# Shaping a nanobody against a ThsB TIR-like protein

An arginine projects from a helix of the bacterial Thoeris protein ThsB TIR-like domain-containing protein, placing a positive charge beside a histidine in the site where this nanobody is modelled. All structures and outcomes here are computed rather than measured, so they may be mistaken.

The target sequence: MTRKVFFSFHYEPDIQRAHVVRNSWVTKKDREQAGFFDSSVFEAKKRTSDDAIATFLKAGLQGASVTCVLTGAQTAYREWVRYEILQSFKDGRGLINVAIHTISNLKGLKTTAGANPLSLLGGEVKGDTLHFKEHNGSKWVWTSRVKSMPLAGVAYDLGGRSNFTFDQLFPSFEWSSDGGYDNLGTWVEDAAQAAGR

The starting nanobody: EVKLVESGGGLVQPGGSLRLSCAASGSIDDYNDMGWYRQTPGKQRDLVADIFRSGLIFYGDSVKGRFTISRDNTKNTVYLQMNSLKPEDTAVYYCYGQSLLGDDYWGQGTQVTVSS

Predicted structure:
Amino acid sequence: MTRKVFFSFHYEPDIQRAHVVRNSWVTKKDREQAGFFDSSVFEAKKRTSDDAIATFLKAGLQGASVTCVLTGAQTAYREWVRYEILQSFKDGRGLINVAIHTISNLKGLKTTAGANPLSLLGGEVKGDTLHFKEHNGSKWVWTSRVKSMPLAGVAYDLGGRSNFTFDQLFPSFEWSSDGGYDNLGTWVEDAAQAAGR
Amino acid sequence: EVKLVESGGGLVQPGGSLRLSCAASGSIDDYNDMGWYRQTPGKQRDLVADIFRSGLIFYGDSVKGRFTISRDNTKNTVYLQMNSLKPEDTAVYYCYGQSLLGDDYWGQGTQVTVSS
Repeated sequence: MTRKVFFSFHYEPDIQRAHVVRNSWVTKKDREQAGFFDSSVFEAKKRTSDDAIATFLKAGLQGASVTCVLTGAQTAYREWVRYEILQSFKDGRGLINVAIHTISNLKGLKTTAGANPLSLLGGEVKGDTLHFKEHNGSKWVWTSRVKSMPLAGVAYDLGGRSNFTFDQLFPSFEWSSDGGYDNLGTWVEDAAQAAGR
Repeated sequence: EVKLVESGGGLVQPGGSLRLSCAASGSIDDYNDMGWYRQTPGKQRDLVADIFRSGLIFYGDSVKGRFTISRDNTKNTVYLQMNSLKPEDTAVYYCYGQSLLGDDYWGQGTQVTVSS
């Protein structure tokens, strides 16, 4: 089955590494992607509100079966990367994290491993409602951009958990050591099937 | 609807040159990046060149130093100048563009044949 993948990453420092991953995806038969988010594009188009950005990102996520976070040194702390993950959970997309710090940039340089963004996002069940939380560097706080959802609408098996982080539900890989060039397709397919896609 | 239209393909002898053009139906500033991929029968597409709005450029390893990608915003066109052509450059060349929403667009392809 052809899969559309949304790649979520920290554009400015990691675009050259992310291009390696995107190139490995778009060059194979029967593949689609929703593409890369670049916040500087909003500045050039005279962005006026966070609601306009969220609407744009929802449009970019539409039709994607899987959101693949490409994680460099600072990716886990990016507000709009967190939004893409939370919205993907709410919409029942497959979710995976792929660390890309070992991919060389055009100057041949790697970067440092960053935190797993899935470990800084989570949920808590309150009655019939799932509420989303995020770590701000000091403590867990409720998310403000992605509203809670009915528990009945959750696409994933929570394993009886009423309190969890996303890394307990969704896998993480490292591009180089886990053979990402050969295995990204399998990771995407497994994630989509786990989400009922 | 977005459309990408290639032109400039053809038959050329080894060592020759060609220039491919890709005309976009809207402003090329509305693309995150535009570029070229090529495909031989039975193989997957390979990156040839890709140019970003920022001016960042990527080339495939086998074409570095021989091919040059450029864009002309006034003509809404991306060019691929191909010099020192070799028989292994024979392929269908596809224009590629990714919208600011991350949707991929492909042209119909233009055949380049390098043969003596």

Numbering runs sequentially along each chain, without an antibody scheme. Each round mutates the incumbent, the best binder so far.

## 1. Y96D

Binder Y96, in CDR3, rests against target R22 and hydrogen-bonds to target Q33. What does aspartate do here?

The modelled interface deteriorates, and tyrosine stays. D96 forms a salt bridge with R22, but both it and binder D104 lose touch with Q33. Binder D33 and D50 already pair with R22, so another acid may add too little to repay that loss.

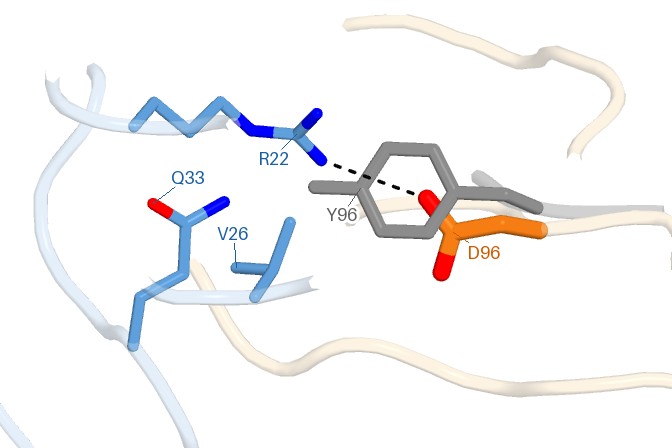
Y96D, with the old side chain gray, the new one orange, and target R22, V26 and Q33 blue. The close-ups each come from a single predicted structure, whose polar contacts are dashed; the description keeps to bonds found in a majority of the models.

## 2. D103N

Binder D103, in CDR3, forms a salt bridge with target K4. What happens when its charge is removed?

The modelled interface improves, and D103N is carried forward. N103 hydrogen-bonds to K4, the backbone of binder G102 bonds to target Q33, and binder N32 and Q98 meet target F37 and F36, respectively. A neutral residue may let the loop settle more closely.

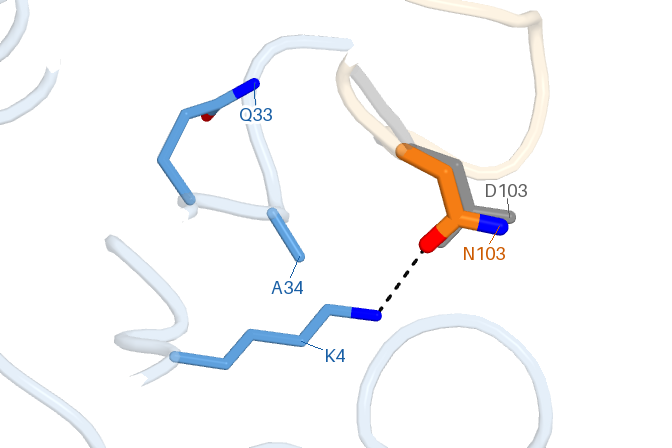
D103N beside target K4, Q33 and A34.

## 3. Y96F/D104G

Binder Y96 contacts target R22 and Q33, while binder D104 lies against Q33 and hydrogen-bonds to its side chain and backbone. How does trimming both fare?

The pair improves the modelled interface and joins the incumbent. F96 only grazes R22 and Q33, and G104 bonds to Q33 backbone to backbone. Glycine may ease that pairing, but neither mutation can be credited separately.

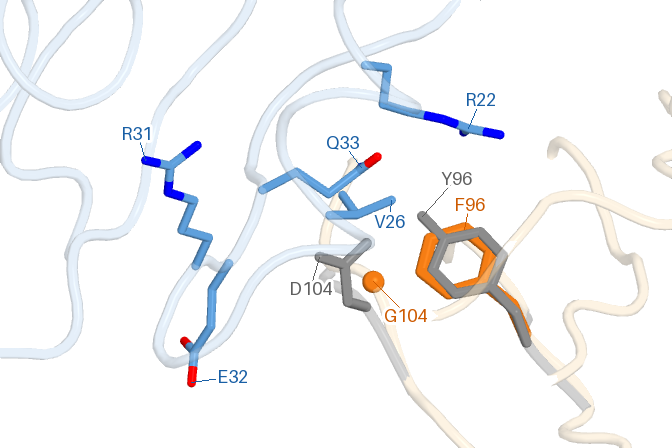
Y96F/D104G with target R22, V26, R31, E32 and Q33.

## 4. F96E

Binder F96 now has only light contact with target R22 and Q33. Would glutamate suit this spot?

With glutamate the modelled interface deteriorates, so F96 remains. E96 finds no lasting partner, and binder Y37 loses its hydrogen bond to target N23. Together with round 1, this suggests that the position prefers an aromatic ring to an acid.

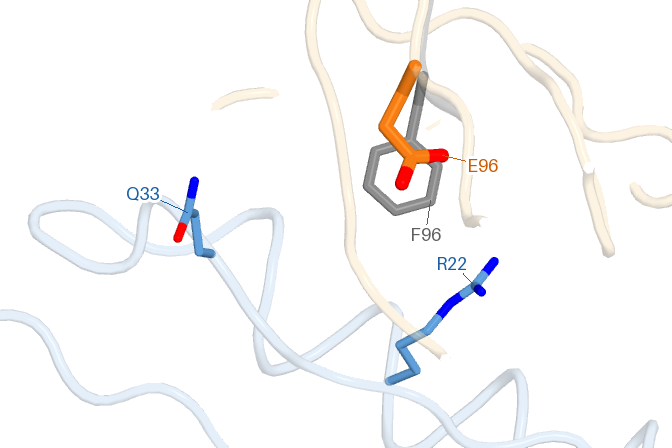
F96E near target R22 and Q33.

## 5. L101I

Binder L101, in CDR3, leans on target F56 and A59. Does moving its branch point matter?

The modelled interface is essentially unchanged, and leucine is retained. Isoleucine reaches the same residues, so this nonpolar patch seems to accept either shape.

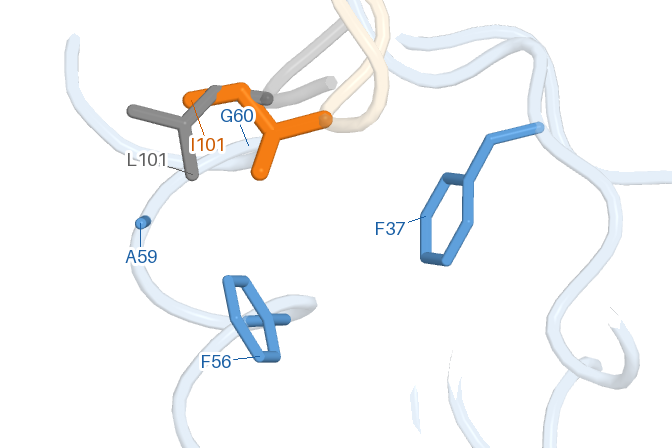
L101I among target F37, F56, A59 and G60.

## 6. N103T

Binder N103 hydrogen-bonds to target K4. What follows from putting threonine there?

The modelled interface holds about level, and the incumbent stands. T103 gives up the K4 bond and merely brushes target Q33 and A34. The gain in round 2 therefore probably owed more to removing the acid than to bonding with K4.

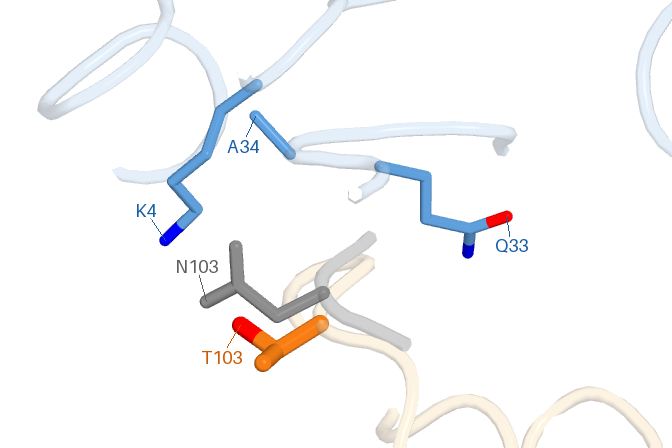
N103T beside target K4, Q33 and A34.

## 7. F58Y

Binder F58, in CDR2, nestles against target Q16, H19 and L106. What does an added hydroxyl do?

The modelled interface deteriorates sharply, and the mutation is dropped. Y58 keeps the same neighbours, but binder L47 loses contact with target H19, and binder F52 with target Y11. The hydroxyl may disturb nearby packing, though the contacts hardly explain so large an effect.

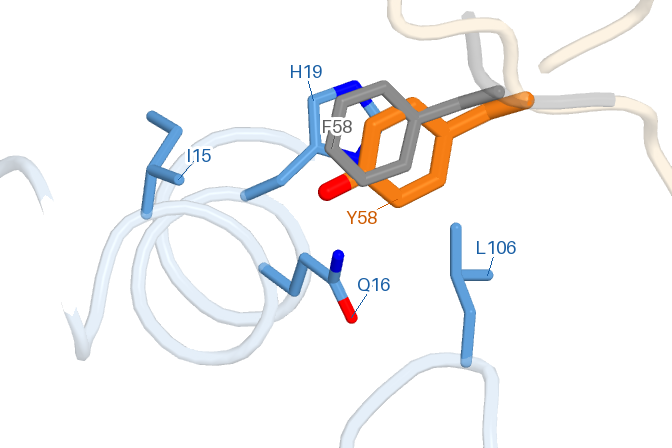
F58Y with target I15, Q16, H19 and L106.

## 8. F58L/G102D

Binder F58 touches target Q16, H19 and L106, and the backbone of binder G102 bonds to target Q33. What if both residues change?

A large deterioration of the modelled interface follows, and neither mutation is kept. The nanobody can no longer be placed reliably, so its contacts are unknown. The lost ring, the new acid in CDR3, or both could be responsible.

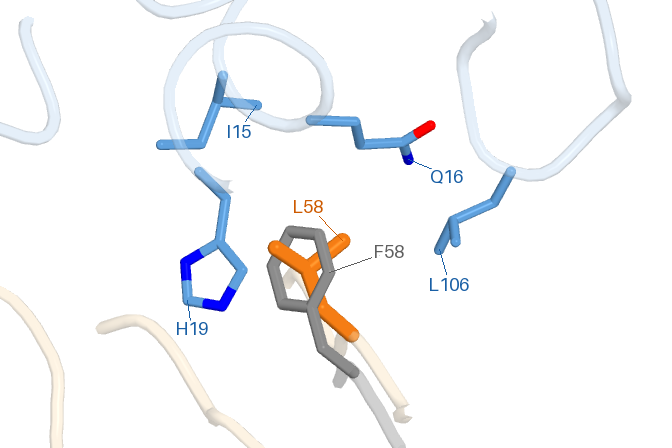
The F58L mutation with target I15, Q16, H19 and L106.

## 9. F58Q

Beside binder F58, target Q16 and H19 are polar, while L106 is not. Can glutamine stand in for the ring?

The modelled interface deteriorates greatly, leaving the incumbent in place. No dependable binding arrangement emerges. A flexible amide presumably cannot replace the flat, nonpolar face of phenylalanine.

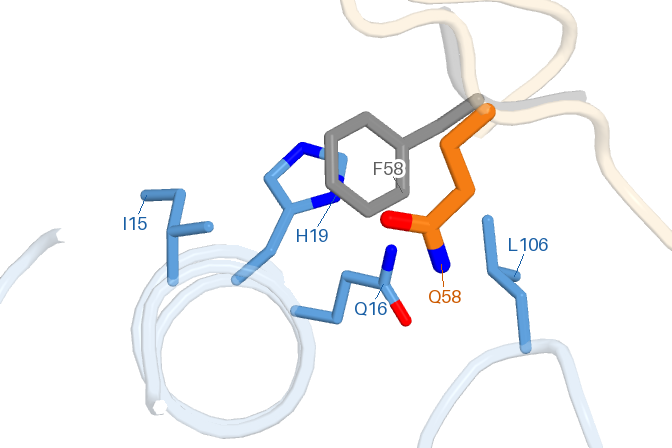
F58Q near target I15, Q16, H19 and L106.

## 10. L101V/G104K

Binder L101 contacts target F56 and A59, and binder G104 pairs with the backbone of target Q33. How do valine and lysine compare?

Together they make the modelled interface deteriorate severely, and both are discarded. V101 only skims target F37, F56 and G60, and K104 grazes target V26. Binder positions 102 and 104 lose their bonds to Q33. CDR3 appears to loosen, although the blame cannot be divided between the mutations.

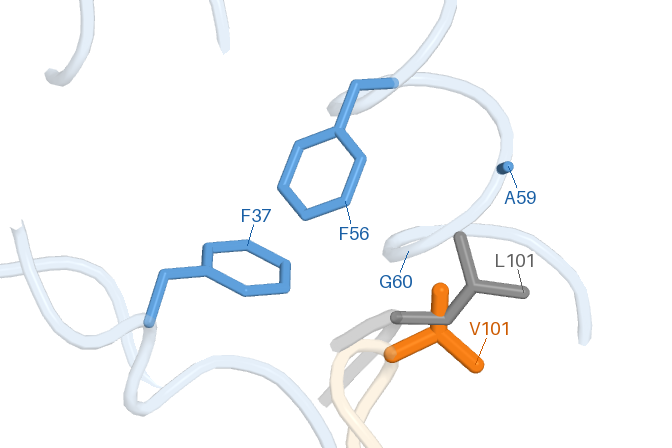
The L101V mutation among target F37, F56, A59 and G60.

## 11. D50I

Binder D50, in CDR2, hydrogen-bonds to target H19 and forms a salt bridge with target R22. How does a hydrophobic residue fare here?

The modelled interface deteriorates steeply, so aspartate stays. I50 makes only faint contact with H19 and R22, and binder F52 parts from target Y11 and H19. The histidine and arginine probably need a polar partner, which isoleucine cannot be.

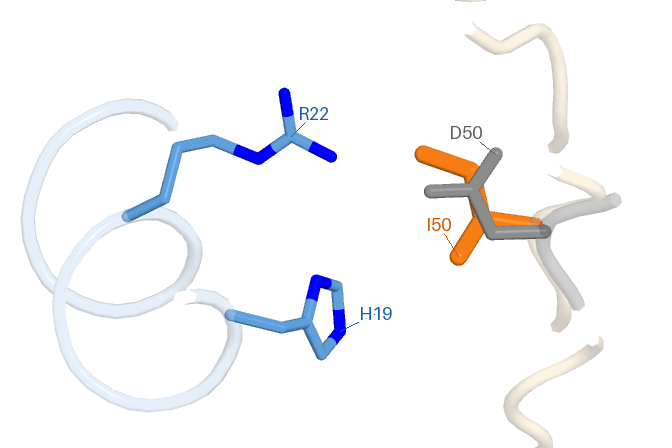
D50I beside target H19 and R22.

## 12. F58N

Binder F58 still sits against target Q16, H19 and L106. What about the compact amide of asparagine?

Again the modelled interface deteriorates heavily, and F58 is retained. The nanobody's placement is too uncertain to read contacts from. Every replacement tried here is consistent with a need for an unsubstituted aromatic ring.

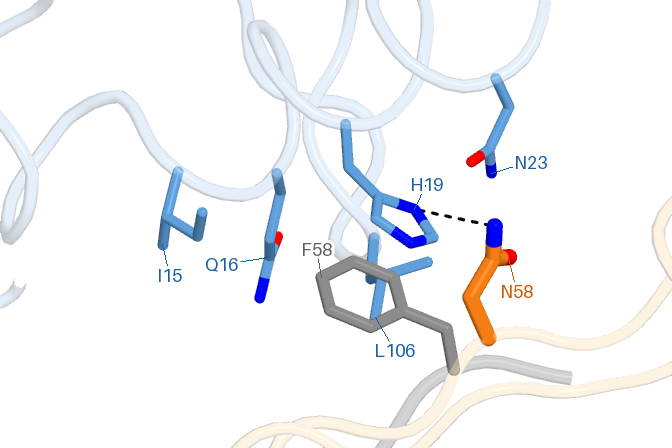
F58N with target I15, Q16, H19, N23 and L106.

## 13. L101F

Binder L101 lies against target F56 and A59. What does a larger, aromatic side chain bring?

It makes the modelled interface deteriorate, and leucine stays. F101 touches the same residues, but binder G102 loses its backbone bond to target Q33. Since isoleucine is tolerated, the extra bulk may be displacing the loop.

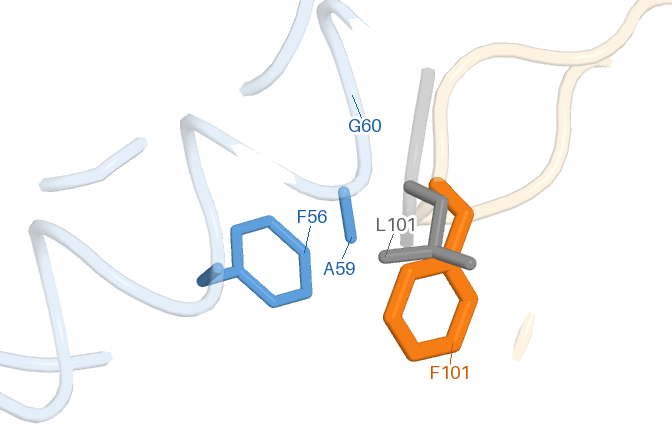
L101F near target F56, A59 and G60.

## 14. L56R

Binder L56, in CDR2, rests on target I15. How does a long, charged side chain compare?

The modelled interface deteriorates by a wide margin, and the incumbent is unchanged. R56 still meets I15, while binder G102 loses its bond to target Q33. Charge may be costly against a nonpolar partner, but the contacts leave the size of the effect unexplained.

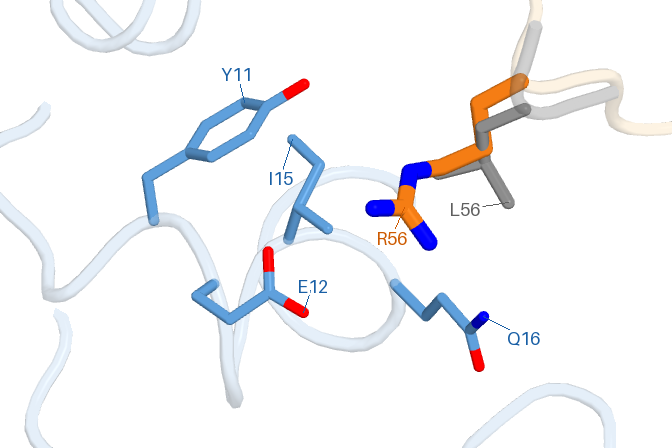
L56R with target Y11, E12, I15 and Q16.

## 15. Q98N

Binder Q98, in CDR3, hydrogen-bonds to target Q33 and to the backbone of target F36, and also leans on F36. What does shortening it do?

The modelled interface improves, and Q98N is adopted. N98 keeps those hydrogen bonds without leaning on F36, and binder G102 gains a backbone-to-backbone bond with F36. The shorter amide plausibly lets the main chains draw closer.

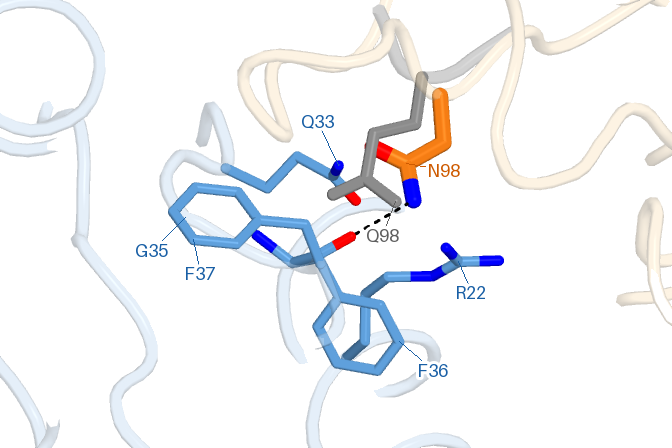
Q98N among target R22, Q33, G35, F36 and F37.

## What this target wants from a binder

The best design carries Y96F/Q98N/D103N/D104G. Its modelled interface is greatly improved over the start and is predicted with confidence.

Its sequence: EVKLVESGGGLVQPGGSLRLSCAASGSIDDYNDMGWYRQTPGKQRDLVADIFRSGLIFYGDSVKGRFTISRDNTKNTVYLQMNSLKPEDTAVYYCFGNSLLGNGYWGQGTQVTVSS

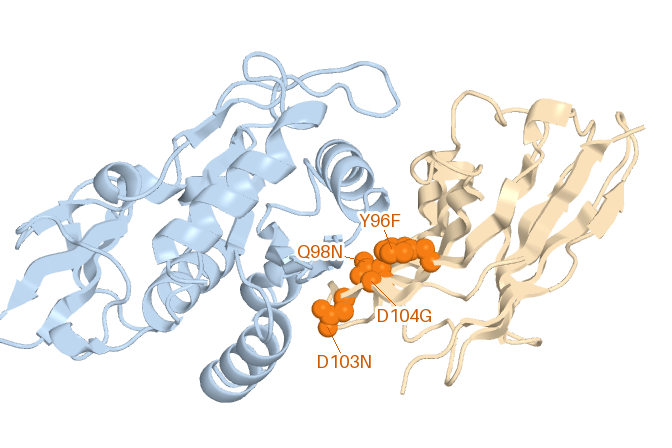
The final complex, with the target pale blue, the binder pale orange and the mutated side chains as orange spheres.

Along the target helix bearing H19 and R22, the predictions favor an acid at binder position 50, phenylalanine at 58 and a nonpolar leucine at 56. Binder D33 also pairs with R22, and framework residues Y37, Q44, R45 and L47 extend the contact, although none of these is tested by mutation.

In CDR3, the predictions favor a neutral loop whose backbone can bond along target Q33 to F36. That means a short amide at binder position 98, asparagine or threonine at 103, and leucine or isoleucine at 101 against target F56. Phenylalanine at 96 and glycines at 102 and 104 fit this picture, though the glycines are never varied alone.

The changes to avoid, by these predictions, are an acid at binder position 96, aromatic bulk at 101, arginine at 56, a hydrophobic residue at 50, and a hydroxyl or amide at 58. A salt bridge alone is a poor guide: the modelled interface suffers when D50 is replaced, yet improves when D103 is.